Engineer: Which surface of the target does the binder cover?

Analyst: A helical patch near the N-terminus of an N-acetyltransferase from Oscillospiraceae. The binder is a nanobody. All structures and outcomes here are computed, and experiments might show something different.

Engineer: The target sequence is: MQIREYQPQDLEKTAALWLTSTIKAHPFIPEEYWLRAYREVYHRWLPGAVTLLADVDGEIEGFLSFTAPGEIGALFAGPSCQGKGHGTALLNAAKERFAHLKLSVYAENTRAVGFYEKNGFSLQEERIDEATDQREFVMSWHR

The starting nanobody is: DVQLQASGGGSVQAGGSLRLSCVASQNTIPEDFVGWYRQVPGSQRERVALIVPPYKVYAGSVEGRFTISRDNAKNSIYLQMNNLKPEDSAVYYCRAWDENSYWGQGTQVTVSS

The predicted pose of the binder on its target:
Amino acid sequence: MQIREYQPQDLEKTAALWLTSTIKAHPFIPEEYWLRAYREVYHRWLPGAVTLLADVDGEIEGFLSFTAPGEIGALFAGPSCQGKGHGTALLNAAKERFAHLKLSVYAENTRAVGFYEKNGFSLQEERIDEATDQREFVMSWHR
Amino acid sequence: DVQLQASGGGSVQAGGSLRLSCVASQNTIPEDFVGWYRQVPGSQRERVALIVPPYKVYAGSVEGRFTISRDNAKNSIYLQMNNLKPEDSAVYYCRAWDENSYWGQGTQVTVSS
């Protein structure tokens, strides 16, 4: 496994990985919400982010995107590799890059909340995501 | 504008197989997503299978039994359904999506115990 920088030719696979992963991670949010967001992610959000990829023999098996310095906007592992350390490897690469990391995660995504806690993140704030009416945790990590 | 025509439904015994077909006309099938959904009376439509190239996504209840595929030369979407169970009985709809969502008319699948 190699952590590498996203390149423009990675767009299609990364956007598809985002969509399929976010649907699986969020059964408590109507799938249509994510389907409607796909074109915005493909055409604007993902190209505008700074993204690290978990590359295994030419296959993208996970990614982490920053929307601003130290602000993680997405972190997903591929379908067959959850629990295999790809998420931890991506987070460790983020920790090498910034002394402070911040993210939001839905409270109902208990697997992700537990993953961030295990990796040294702590709760800073709780809020409602107005778009989905779901509780979110704002979590941060400090070197 | 795309018009989708679904077919291949019918009645089978539990453990049987069916293959659903969805043929597009007027225009080519949109490139973003293609999928199959199903609906039981009184319930909302649920996603059975979805292609987001290069990935396929299945409902947990059908994983390992159903296979979605796309044949661009025939402008068609397929759903191969193996090991059918009575719980798979529903009206099945194909869908293709870009900026707009296009639905086929339903095809009934009935699985007897």

Numbering runs sequentially along each chain, without an antibody scheme. The first round is E99R in CDR3, where the binder's Glu99 rests against target Arg39. What happens?

Analyst: Predicted affinity increases, making this the baseline. Arg99 also lies against Arg39, while binder Trp97 loses target Glu32. Arginines can stack despite their like charges, but the contacts don't explain the gain.

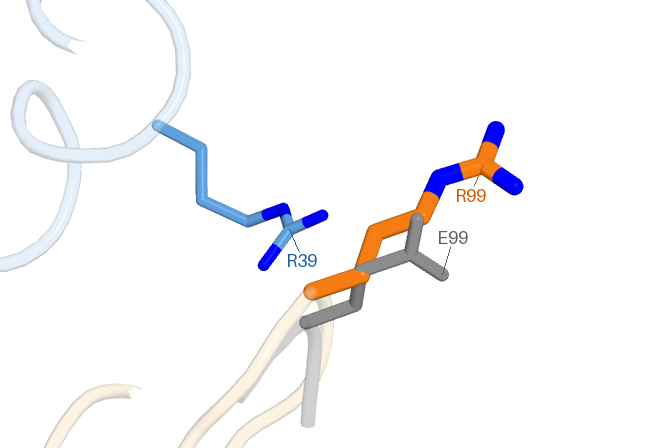
E99R beside target Arg39, with the old side chain gray, the new one orange and target residues blue. Here and below, any dashes link polar atoms that lie close in one sampled model; the text counts only contacts that most of the models share.

Engineer: What about D98G? The binder's Asp98, also in CDR3, only grazes target Arg39.

Analyst: It is predicted to be neutral, so the baseline stays. Gly98 still grazes Arg39, though binder Arg99 loses its contact there and framework Arg47 stops packing against target Glu31.

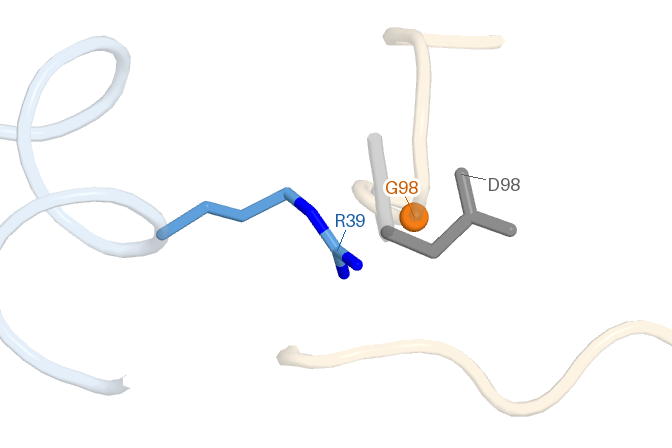
D98G near target Arg39.

Engineer: Next is I29L+D32E+Y55N+D98G. In CDR1, Ile29 has no steady contact, while Asp32 touches target Tyr38 and forms a salt bridge with Arg39. CDR2's Tyr55 covers target Ala16, Leu17 and Thr20, and Asp98 brushes Arg39.

Analyst: This variant is far less likely to bind, by the model, and has no reliable pose. The longer Glu32 might misplace the salt bridge, but no single substitution can be blamed.

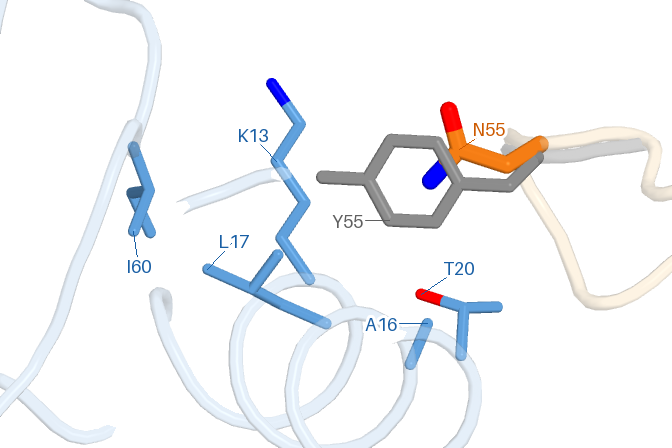
Y55N laid onto the earlier pose, with target Lys13, Ala16, Leu17 and Thr20.

Engineer: And P53R+R95G? CDR2's Pro53 skims target Glu12 and Ala16, and CDR3's Arg95 pairs with target Glu32.

Analyst: Predicted affinity decreases sharply, and the model cannot place the binder with confidence. Glycine cannot make that salt bridge and arginine may crowd CDR2, so either could be responsible.

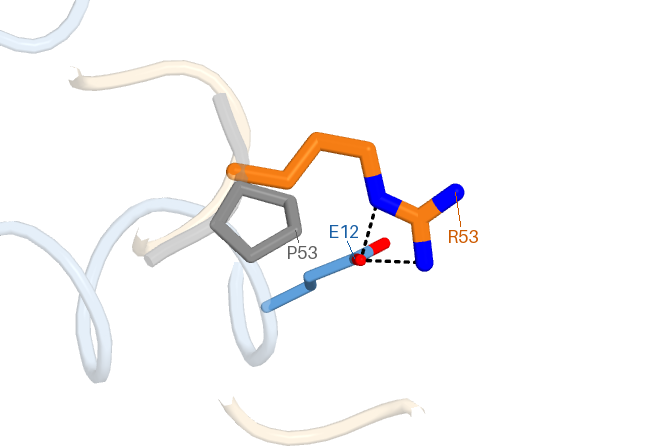
P53R near target Glu12.

Engineer: How about F33I? Phe33, in CDR1, sits against target Leu19, Leu35 and Tyr38.

Analyst: Predicted affinity is about unchanged, and Phe33 stays. Ile33 keeps only Tyr38. Binder Asp32 loses Tyr38, and Val52 and Tyr55 lose Thr20. However, binder Glu31, Val52 and Pro53 gain target Tyr42, Tyr38 and Glu12 respectively, which may compensate.

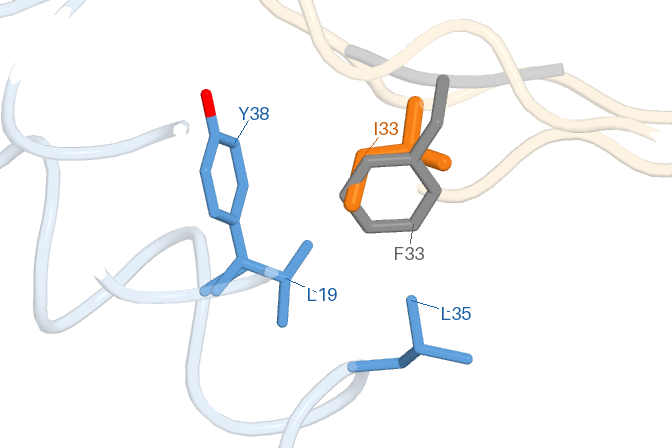
F33I with target Leu19, Leu35 and Tyr38.

Engineer: R99L changes the binder arginine lying against target Arg39. How does it fare?

Analyst: It is expected to hurt, and no dependable pose emerges. Glutamate and arginine both held this contact, so a flexible, polar side chain may suit the charged surroundings better than leucine.

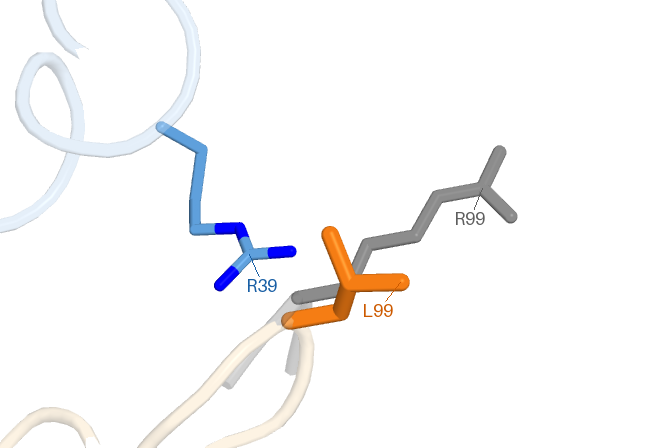
R99L beside target Arg39.

Engineer: Now D32R+L50R+P53G+R99F. Binder Asp32 contacts target Tyr38 and Arg39, and Arg99 also meets Arg39. In CDR2, Leu50 grazes target Leu35, and Pro53 skims Glu12 and Ala16.

Analyst: The set is predicted to be strongly deleterious, leaving no trustworthy pose. Arg32 would turn a salt bridge into repulsion, and position 99 again loses its polarity, but these effects can't be separated.

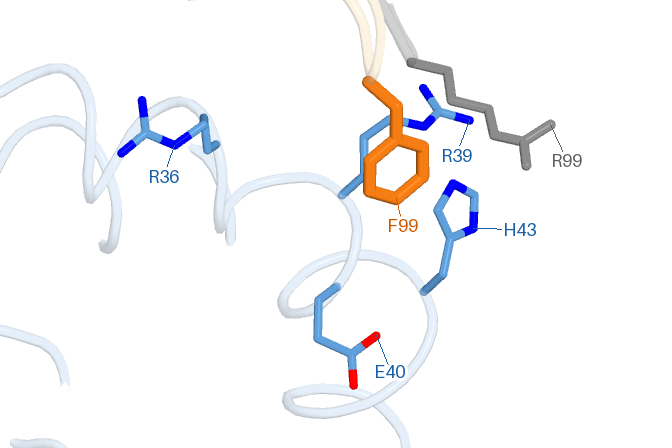
R99F laid onto the earlier pose, with target Arg36, Arg39, Glu40 and His43.

Engineer: What does Y55N+V57L do in CDR2? Tyr55 lies on target Ala16, Leu17 and Thr20, and Val57 on Thr20.

Analyst: The pair is far more likely to bind, by the model, and becomes the baseline. Asn55 keeps Ala16 and hydrogen-bonds to Thr20, while Leu57 reaches target Ile23 and Lys24. Binder Val52 trades Thr20 for Tyr38. The small amide plausibly suits threonine's hydroxyl, and leucine extends the nonpolar contact along the helix, but the credit belongs to the pair.

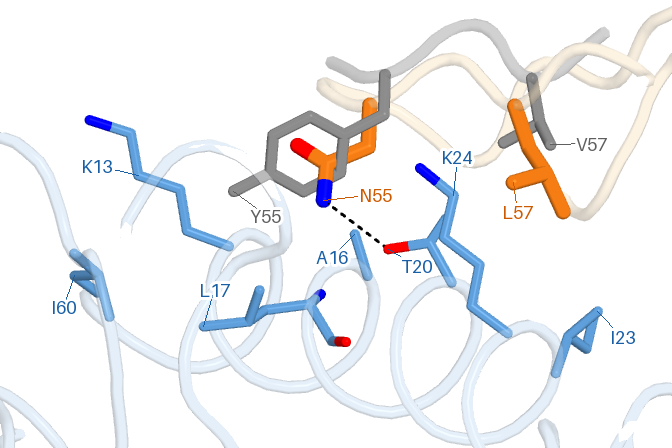
Y55N+V57L with target Ala16, Leu17, Thr20, Ile23 and Lys24.

Engineer: What about D98G on this baseline, where Asp98 still just brushes target Arg39?

Analyst: Here predicted affinity decreases steeply. Gly98 stays near Arg39 and binder Trp97 gains target Leu35, but Asp32 loses Tyr38 and Asn55 loses its hydrogen bond to Thr20. A looser CDR3 may shift the binder, although the earlier neutral result suggests that this depends on the surrounding sequence.

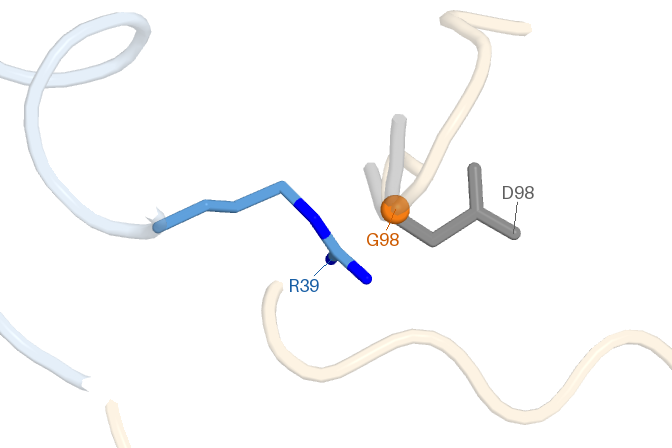
D98G beside target Arg39.

Engineer: Then L57Y, replacing the binder leucine that rests on target Ile23 and Lys24?

Analyst: It is expected to hurt badly, and the model finds no convincing pose. The rigid ring is probably too bulky against this helix.

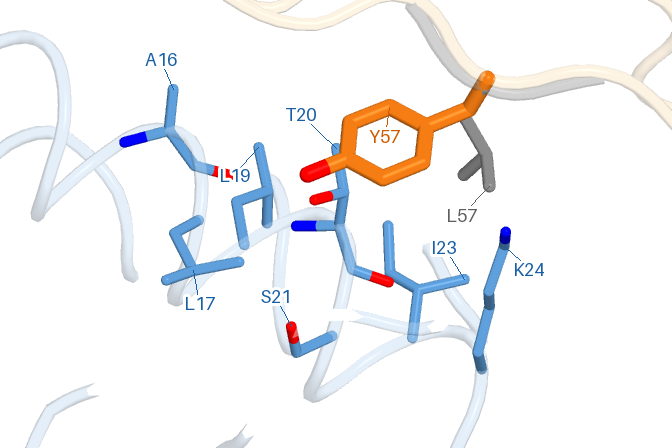
L57Y laid onto the earlier pose, with target Thr20, Ile23 and Lys24.

Engineer: And K56T? Lys56, in CDR2, makes no lasting target contact.

Analyst: That is predicted to be neutral, and Lys56 stays. Threonine makes no steady contact either, so this side chain probably contributes little to the interface.

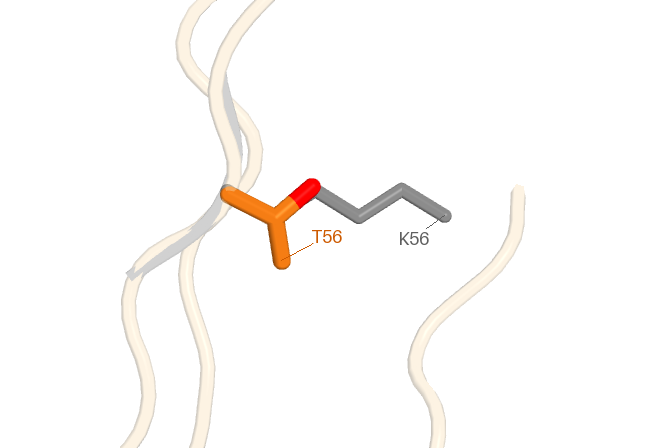
K56T, with no target residue close enough to draw.

Engineer: L57I puts an isomer in place of the leucine on target Ile23 and Lys24. What follows?

Analyst: Predicted affinity decreases greatly. The pose shifts, putting Ile57 on target Leu19 and Thr20. Binder Asp32 and Phe33 lose Tyr38, and Arg47 stops packing on target Glu31. New contacts join binder Tyr37 to target Glu31, Pro54 to Tyr42, and Asn55 to the Glu12 backbone, but apparently don't compensate. Like valine, isoleucine branches near the backbone and meets Thr20, so leucine's shape may be what reaches Ile23 and Lys24.

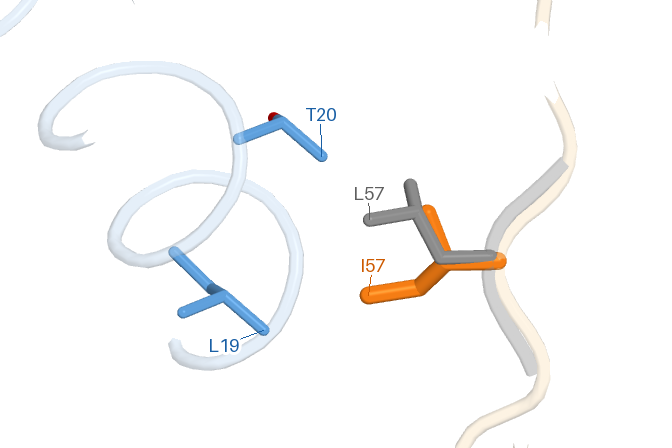
L57I with target Leu19 and Thr20, the old binder laid onto the new pose.

Engineer: What about V34F in CDR1? Val34 has no steady contact with the target.

Analyst: It is predicted to be beneficial and joins the baseline. Phe34 has no steady contact either, but binder Val52 regains target Thr20, and Trp97 moves from Arg36 to Leu35. The effect is presumably indirect, perhaps through packing that supports the loops.

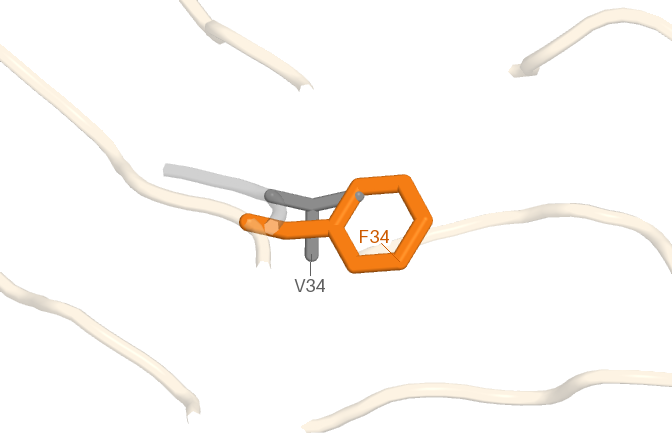
V34F, with no target residue near enough to show.

Engineer: And D98V, replacing the binder aspartate that skims target Arg39?

Analyst: The model expects little change, so it isn't kept. Val98 has no steady contact, while binder Glu31 gains a salt bridge to Arg39 and both packs against and hydrogen-bonds to target His43. Those added contacts bring no clear predicted benefit.

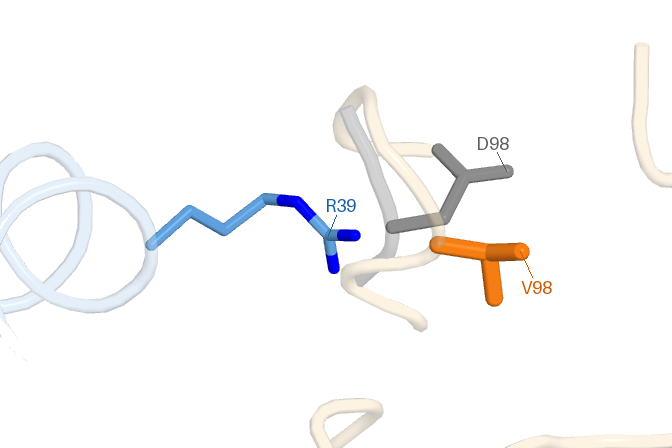
D98V near target Arg39.

Engineer: Next is I29L+E31W+P53G+D98G. CDR1's Ile29 and Glu31 lack steady contacts, Pro53 grazes target Glu12 and Ala16, and Asp98 grazes Arg39.

Analyst: Together they are expected to help, and all are carried forward. Leu29 and Trp31 make no steady contact, Gly53 brushes Ala16, and Gly98 brushes Arg39. Binder Pro54 loses target Lys13, Asn55 loses its hydrogen bond, and Arg99 leaves Arg39. The contacts don't explain the gain, and no substitution can be singled out.

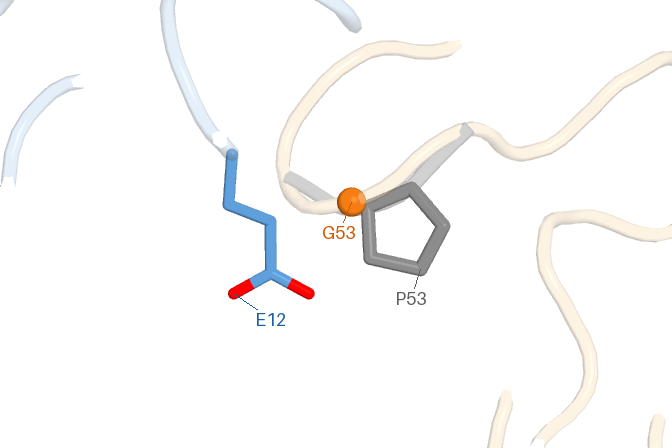
P53G near target Glu12.

Engineer: Which design comes out best overall?

Analyst: That one, carrying I29L+E31W+V34F+P53G+Y55N+V57L+D98G+E99R. It has a confidently predicted interface and is far more likely to bind than the start, by the model.

Its sequence is: DVQLQASGGGSVQAGGSLRLSCVASQNTLPWDFFGWYRQVPGSQRERVALIVGPNKLYAGSVEGRFTISRDNAKNSIYLQMNNLKPEDSAVYYCRAWGRNSYWGQGTQVTVSS

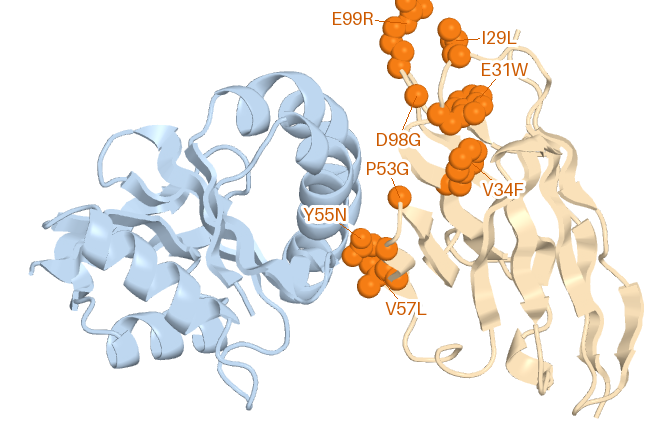
The final complex, with the target pale blue, the binder pale orange and side chains that differ from the start as orange spheres.

Engineer: So what does this target want from a binder?

Analyst: The predictions favor nonpolar contact along its helices, flanked by complementary charges. Binder Val52 and the small, polar Asn55 cover target Ala16 and Thr20, and Leu57 reaches Ile23 and Lys24. Phe33 spans target Leu19, Leu35 and Tyr38, though isoleucine is tolerated, and Trp97 also meets Leu35. Binder Asp32, Arg47 and Arg95 pair with target Arg39, Glu31 and Glu32 respectively, though none was changed alone. Away from steady contact, the model prefers phenylalanine at binder position 34 and arginine at 99.

The predictions argue against tyrosine or isoleucine at 57 and leucine at 99, and less certainly against altering Asp32 or Arg95. Glycine at 98 calls for caution, because its predicted effect varies with the rest of the sequence.